Designing an antibody against an ImmA/IrrE family metallo-endopeptidase

The target is an ImmA/IrrE family metallo-endopeptidase from Carnobacterium maltaromaticum, whose residues carry no prefix: MTTNRSNIIKNTINNNFKKFGTYDPFLLAKNLKVRIEYCQFNGNPLGKAFCHDVFPTIMLDYSIKNDPQEFFICAHELCHILNHSHAKSLYKLNQFAKANMEIEANYFASELVIEDFKQSYNKYPDNFEEIQKNYGVPNNLIENFF

The starting antibody Fv, numbered sequentially along its heavy (H:) and light (L:) chains: VH: QVQLQESGPGLVKPSETLSLTCTVSGGNLDHRRFSWGWIRQPPGKGLEWIGSINGRGNTYYNPSLKSRVTISVDTSKNQFSLKMNSMTAADTAVYYCARAAYVYSPSLGGGTTVLIEYWGQGTLVTVSS VL: QSALTQPPSVSGAPGQRVAISCTGSSAYSLANKAVHWYQQLPRTAPKLLIYGNNKRPSGVPDRFSGSQSGTSASLVITGLQPEDEADYFCQSYDSSTRAFVFGTGTKVTVL

The predicted pose of the binder on its target:
Amino acid sequence: MTTNRSNIIKNTINNNFKKFGTYDPFLLAKNLKVRIEYCQFNGNPLGKAFCHDVFPTIMLDYSIKNDPQEFFICAHELCHILNHSHAKSLYKLNQFAKANMEIEANYFASELVIEDFKQSYNKYPDNFEEIQKNYGVPNNLIENFF
Amino acid sequence: QVQLQESGPGLVKPSETLSLTCTVSGGNLDHRRFSWGWIRQPPGKGLEWIGSINGRGNTYYNPSLKSRVTISVDTSKNQFSLKMNSMTAADTAVYYCARAAYVYSPSLGGGTTVLIEYWGQGTLVTVSS
Amino acid sequence: QSALTQPPSVSGAPGQRVAISCTGSSAYSLANKAVHWYQQLPRTAPKLLIYGNNKRPSGVPDRFSGSQSGTSASLVITGLQPEDEADYFCQSYDSSTRAFVFGTGTKVTVL
Repeated sequence: MTTNRSNIIKNTINNNFKKFGTYDPFLLAKNLKVRIEYCQFNGNPLGKAFCHDVFPTIMLDYSIKNDPQEFFICAHELCHILNHSHAKSLYKLNQFAKANMEIEANYFASELVIEDFKQSYNKYPDNFEEIQKNYGVPNNLIENFF
Repeated sequence: QVQLQESGPGLVKPSETLSLTCTVSGGNLDHRRFSWGWIRQPPGKGLEWIGSINGRGNTYYNPSLKSRVTISVDTSKNQFSLKMNSMTAADTAVYYCARAAYVYSPSLGGGTTVLIEYWGQGTLVTVSS
Repeated sequence: QSALTQPPSVSGAPGQRVAISCTGSSAYSLANKAVHWYQQLPRTAPKLLIYGNNKRPSGVPDRFSGSQSGTSASLVITGLQPEDEADYFCQSYDSSTRAFVFGTGTKVTVL
């Protein structure tokens, strides 16, 4: 993750907050006219972005409907819609480009989690357990927070 | 910091409609991680869940009260409201609004639960002729 | 009718241990469900005391502990203090109906 890419992502998040007053990816999607639909993926994947020209859509697996995990997964897919749609639709992606896009989506989602937690609880999370309880973030992403 | 404040009449006549409003500061009502509830406590008695509304606008009610309860949201004022028709003396209680979070509980197999994180101060509603 | 039953009252002298049970019914079982506990001091709103069966929020003394076994949950207060005199409520969640399910409440008296 380059410093330039991380700054672009942070600026996108801050600008959306100034405009819409929220870090919640569901409210961001609504304001950005991104559709959210639920479908039967049977847990794999938990989410998928469809970068339509007219109806960009985030598809979430039914297993996470009404589950704390849906925040992070929705945020991850929203990043693909906002930041990766051109690359995915125009080019065959090699393995490293796909991996970098996933790292960026996890970083974007992690930054939204941090800001939403700060807004919701008026403090930085004390430990990763608070993140897991409220957002269901996978353990392998602890370095995005601490 | 999130704060909740109940407002409405403290006295209601039998058969009339109770209308209470909860004003929320420091949080958004349409945030999907949260549920917004009404809970009452008759004097000297226990807590009874009346109903809740989530960030999607879906409402859920206690089955014993469902026929006469409506919960609604006004996002422009950051308020959610309770209407309860056909009030009787048995409805005399302290009424609380609350913010609850949907969370994981990893104990005993895990799963999603609701945790009431913030309570309003409560408002006494007396039903008297 | 509460779906969760608690003893109406328990008492203890300062420094003693008291325990409060919270049990389900045939209509609502606590098996594999999280239980939360709230303390309600006189003439105040309830306040979160224990969540997720056994987790203490910041600022709650370690003399408060919770557990869940089978279809029953328990709140234990060790080293009982005069300020612990309050009503205590367990709470669970029925995900199928989205109902907040409260216990009947227990008054703790410090002798």

All structures and binding effects described here are predictions, not measurements.

Q: H:R33 forms a salt bridge with D116, hydrogen bonds to S120 and Y135, and lies against F71 and Y135. H:R56 bonds to N66 and pairs with E70. What do H:R33L and H:R56F do?

A: The variant scores far below the starting design, which remains the incumbent. No reliable complex is predicted. A likely reason is that hydrophobic side chains cannot supply the arginines' charges or hydrogen bonds.

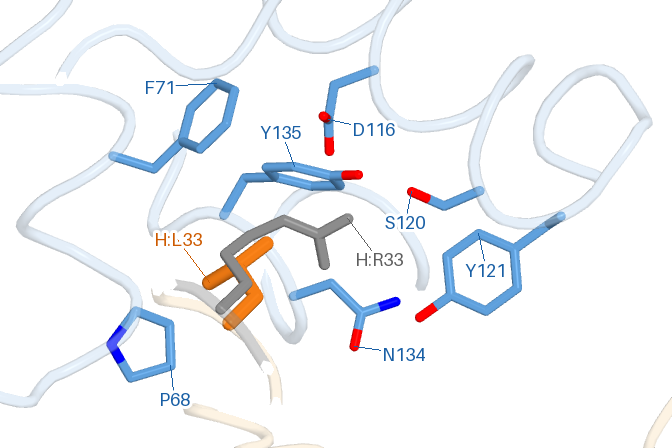
H:R33L near F71, D116, S120 and Y135, with the old side chain gray, the new one orange and target residues blue. Only one of the repeated predictions is pictured each time, with dashes for its possible hydrogen bonds; the text follows the consensus of the predictions, so the two can differ.

Q: H:R32 rests on F26 and hydrogen bonds to Y38 and, through its backbone, D24. H:F34 meets S120, and L:R98 grazes N66. How do H:R32I, H:F34Q and L:R98I fare?

A: They score far below the incumbent. The antibody's placement is uncertain, so contacts cannot identify the harmful change.

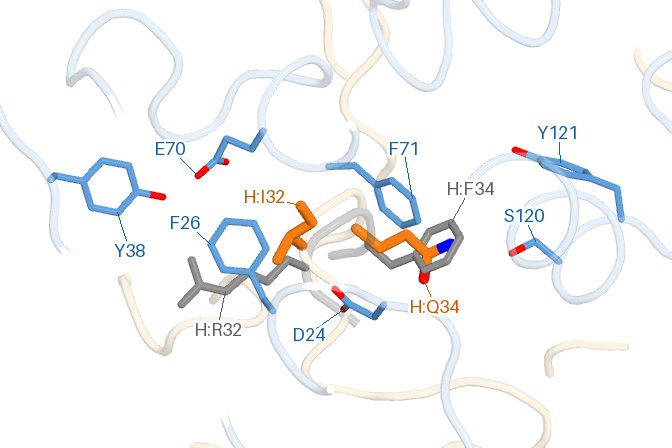
H:R32I and H:F34Q near D24, F26, Y38 and S120.

Q: H:D30 lies against L27, H:V103 meets K133, and L:R98 brushes N66. What follows from H:D30E, H:V103I and L:R98H?

A: This variant scores above the incumbent and replaces it. H:E30 only skims D24 and L27, H:I103 stays on K133, and L:H98 has no lasting contact. H:R56 loses its E70 salt bridge and sits near the like-charged K65. Isoleucine may cover more of K133's hydrocarbon stem, but the contacts do not clearly explain the gain.

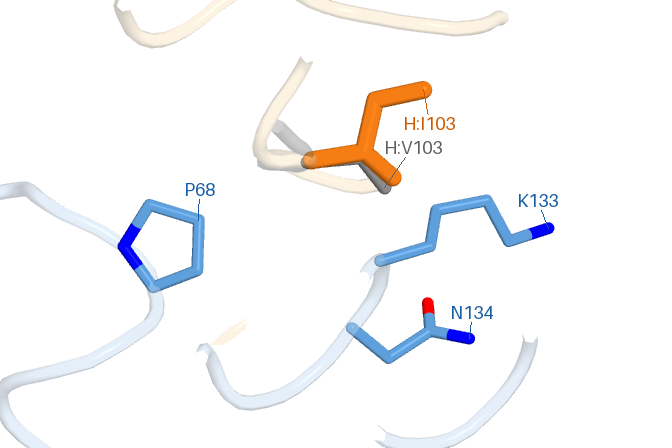
H:V103I near P68, K133 and N134.

Q: H:R32 now pairs with E70 while still contacting D24 and F26. L:A31 has no stable target contact. What about H:R32V with L:A31G?

A: The variant is far superior by the score and becomes the incumbent. H:V32 keeps the backbone bond to D24 and nestles against D24 and F26, while L:G31 stays unengaged. H:R56 leaves K65, regains E70 and bonds to Y38. Valine plausibly ends a competition between arginines for E70, though its effect is not isolated.

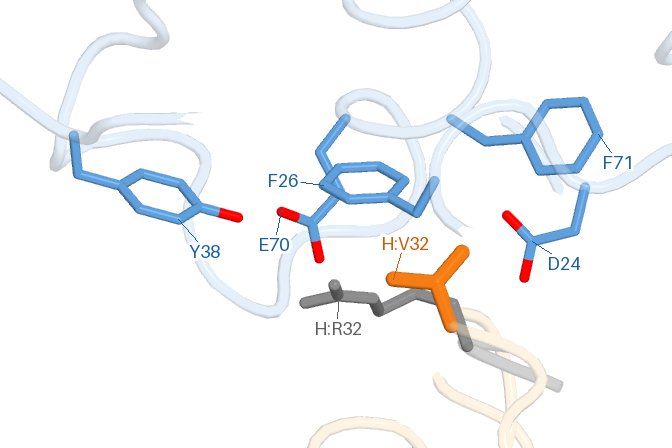
H:R32V near D24, F26, Y38 and E70.

Q: In this incumbent, H:E30 rests on L27 and pairs with K30. H:R56 bonds to Y38 and N66 and pairs with E70. How do H:E30L and H:R56Y compare?

A: They score below the incumbent. H:L30 just grazes L27, H:Y56 hydrogen bonds to Y38 and E70, and H:V32 gains contact with E70. These neutral contacts probably fail to repay the lost salt bridges.

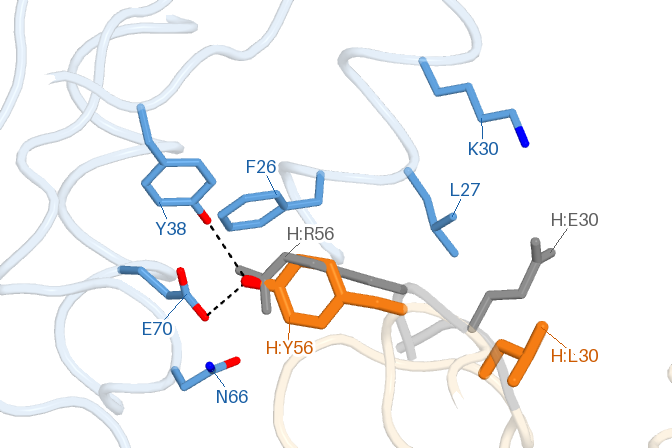
H:R56Y and H:E30L near L27, K30, Y38 and E70.

Q: H:T112 hydrogen bonds to D67 and sits against P68, while H:L115 brushes K133. What happens with H:T112L and H:L115Y?

A: The variant is far inferior by the score, with no dependable binding arrangement. Leucine lacks threonine's hydroxyl and both changes add bulk, so lost bonding or crowding could be responsible.

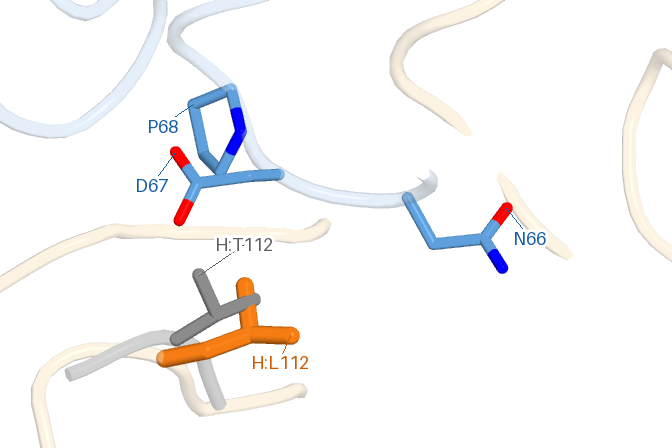
H:T112L near N66, D67 and P68.

Q: H:E30 contacts L27 and K30, and H:R56 engages Y38, N66 and E70. Where do H:E30N and H:R56M land?

A: They score far below the incumbent. H:N30 rests on L27, H:M56 on F26, and H:V32 reaches E70. Both salt bridges vanish again, and methionine, unlike tyrosine, offers no hydrogen bonds in return, which may explain the larger drop.

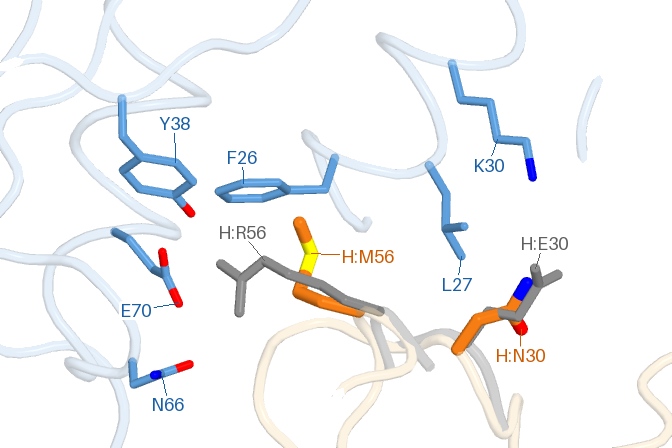
H:R56M and H:E30N near F26, L27, K30 and E70.

Q: H:V32 lies against D24 and F26, and H:T112 engages D67 and P68. What is the effect of H:V32K with H:T112Y?

A: By the score, the pair is far inferior. H:K32 keeps the D24 backbone bond and F26 contact, and pairs with E70. H:Y112 covers N66, D67 and P68 without threonine's hydrogen bond, and H:Y104 loses its bonds to D67 and Q69. Renewed competition for E70 and a crowded CDR-H3 loop are both plausible causes.

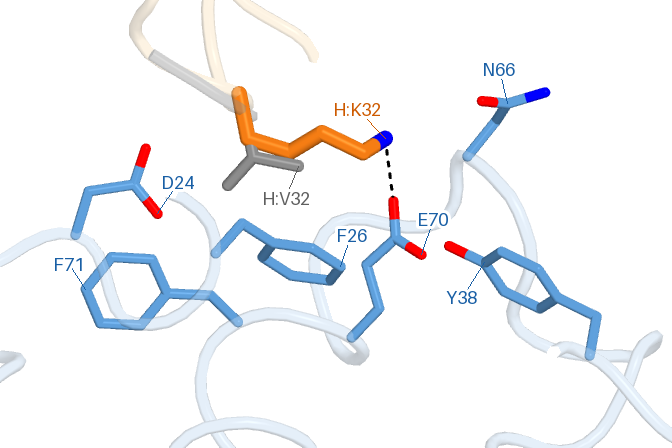
H:V32K near D24, F26 and E70.

Q: H:F34 rests against S120, and H:Y60 has no persistent target contact. How does a variant with H:F34Y and H:Y60F score?

A: It scores far below the incumbent. H:Y34 hydrogen bonds to S120 in place of the packing contact, and H:F60 remains unengaged. The new bond may not repay stripping water from the hydroxyl, or H:Y60 may matter within the antibody. The contacts leave this unresolved.

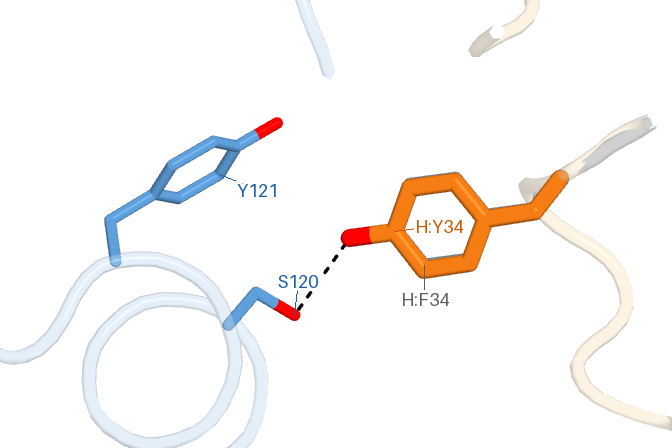
H:F34Y near S120 and Y121.

Q: H:R33 engages F71, D116, S120 and Y135, while H:L115 skims K133. What comes of H:R33E and H:L115V?

A: The result is far inferior by the score, and no trustworthy complex emerges. Glutamate would put a negative charge beside D116, probably turning attraction into repulsion, although H:L115V may contribute.

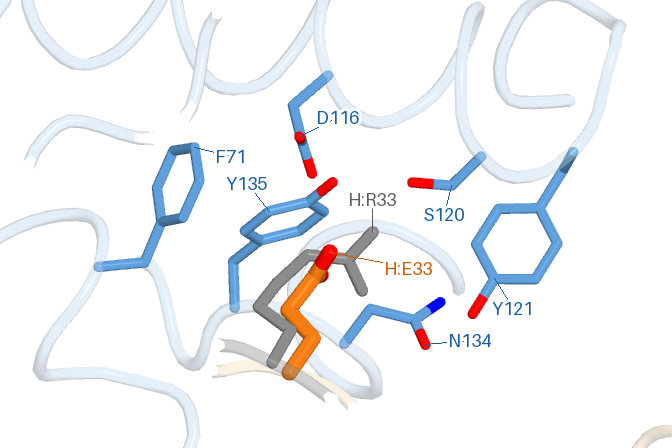
H:R33E, laid onto the incumbent's pose, near F71, D116 and Y135.

Q: H:R56 bonds to Y38 and N66 and pairs with E70, and H:I103 lies along K133. What do H:R56H and H:I103D yield?

A: A variant scoring far below the incumbent. H:H56 meets F26 and bonds to Y38 and E70, while H:D103 touches K133 without a salt bridge. H:V32 reaches E70 and H:N54 bonds to N66, but H:F34 loses its packing with S120, as does H:Y104 with Q69 and G136. Mostly neutral histidine probably leaves E70's charge unbalanced, and aspartate may suit lysine's stem poorly.

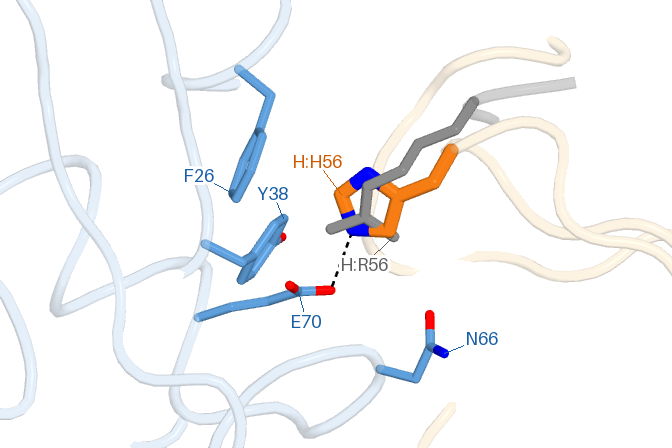
H:R56H near F26, Y38, N66 and E70.

Q: H:R56 engages Y38, N66 and E70, whereas H:Y102 grazes N66, P68 and N134. How do H:R56G and H:Y102K fare?

A: The variant scores above the incumbent and takes its place. H:G56 makes no lasting contact, but H:K102 lies against N66 and P68 and forms the E70 salt bridge. H:Y104 gives up D67 and P68. The likely lesson is that E70's positive partner can come from another loop, making H:R56 dispensable.

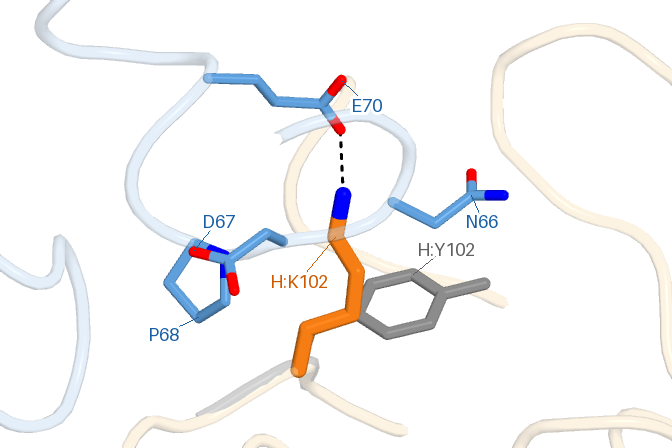
H:Y102K near N66, P68 and E70.

Q: H:R33 still contacts F71, D116, S120 and Y135, and H:E117 touches and hydrogen bonds to Y121. What about H:R33G with H:E117P?

A: They are far inferior by the score, leaving the binding geometry uncertain. Glycine removes the arginine's whole side chain, while proline cannot make glutamate's bond and may distort CDR-H3. Either could account for the drop.

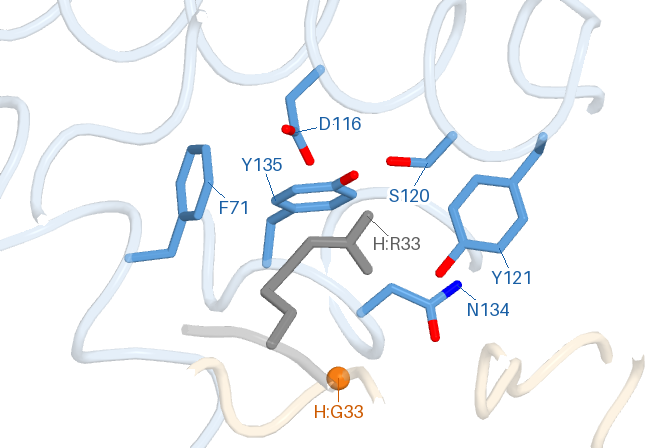
H:R33G near F71, D116, S120 and Y135.

Q: H:V32 now sits against D24, F26 and E70, and H:I103 against K133. How do H:V32K and H:I103L compare?

A: They score far below the incumbent. H:K32 again pairs with E70, and H:L103 touches K133 and N134. H:R33 gains a bond to N134 and H:K102 one to N66's backbone, but H:K102 loses P68 and L:Y51 loses K133. Rival positive charges at E70 again fit the result, as does disturbed packing around K133.

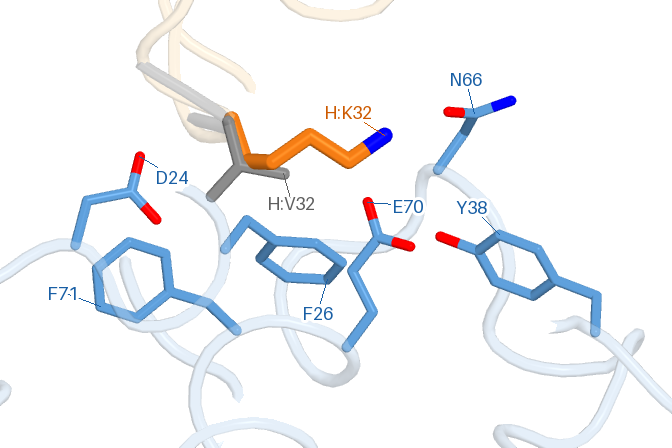
H:V32K near D24, F26, N66 and E70.

Q: H:R33 pairs with D116 amid F71, S120 and Y135, and the framework residue L:Y51 leans on K133. What follows from H:R33H and L:Y51K?

A: This variant is far inferior by the score and cannot be placed reliably. Histidine probably lacks the reach and charge for D116, and the new lysine may repel K133.

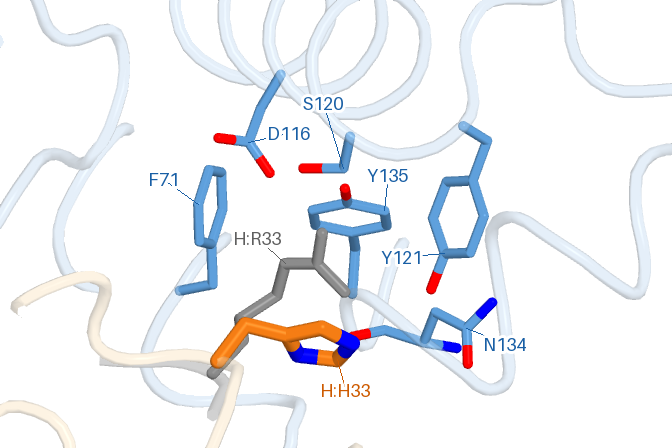
H:R33H near F71, D116, S120 and Y135.

The best design carries H:D30E, H:R32V, H:R56G, H:Y102K, H:V103I, L:A31G and L:R98H. It scores far above the start and has a confidently predicted interface. Its sequence is: VH: QVQLQESGPGLVKPSETLSLTCTVSGGNLEHVRFSWGWIRQPPGKGLEWIGSINGGGNTYYNPSLKSRVTISVDTSKNQFSLKMNSMTAADTAVYYCARAAKIYSPSLGGGTTVLIEYWGQGTLVTVSS VL: QSALTQPPSVSGAPGQRVAISCTGSSAYSLGNKAVHWYQQLPRTAPKLLIYGNNKRPSGVPDRFSGSQSGTSASLVITGLQPEDEADYFCQSYDSSTHAFVFGTGTKVTVL

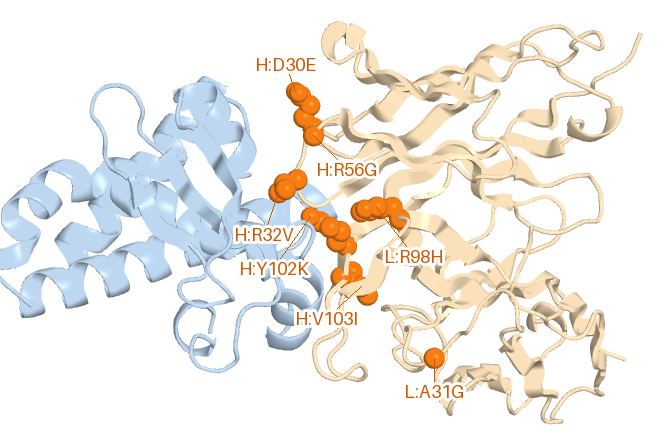
The final complex, with the target pale blue, the antibody pale orange and side chains that differ from the start as orange spheres.

The predictions favor an interface carried mainly by CDR-H1 and CDR-H3. In CDR-H1, they favor arginine at H:33 to engage F71, D116, S120 and Y135. Every variant replacing it loses a reliable complex, although each also carries another change. Around it, acidic H:E30 pairs with K30, H:H31 bonds to D116, small hydrophobic H:V32 fits against D24, F26 and E70, and aromatic H:F34 rests on S120.

In CDR-H3, they favor a single positive partner for E70, supplied by H:K102, and a small hydroxyl-bearing residue, H:T112, beside D67 and P68. Hydrophobic H:I103 and aromatic L:Y51 cover K133, whose backbone bonds to that of H:Y104. H:E117 bonds to Y121, and L:K55 pairs with E129.

The predictions argue against leaving E70 without a positive partner, adding a rival charge at H:32, enlarging H:112, or putting charged residues in the packing around K133. These are inferences from combined changes, and they carry a caution: a new salt bridge or hydrogen bond does not by itself ensure better predicted binding.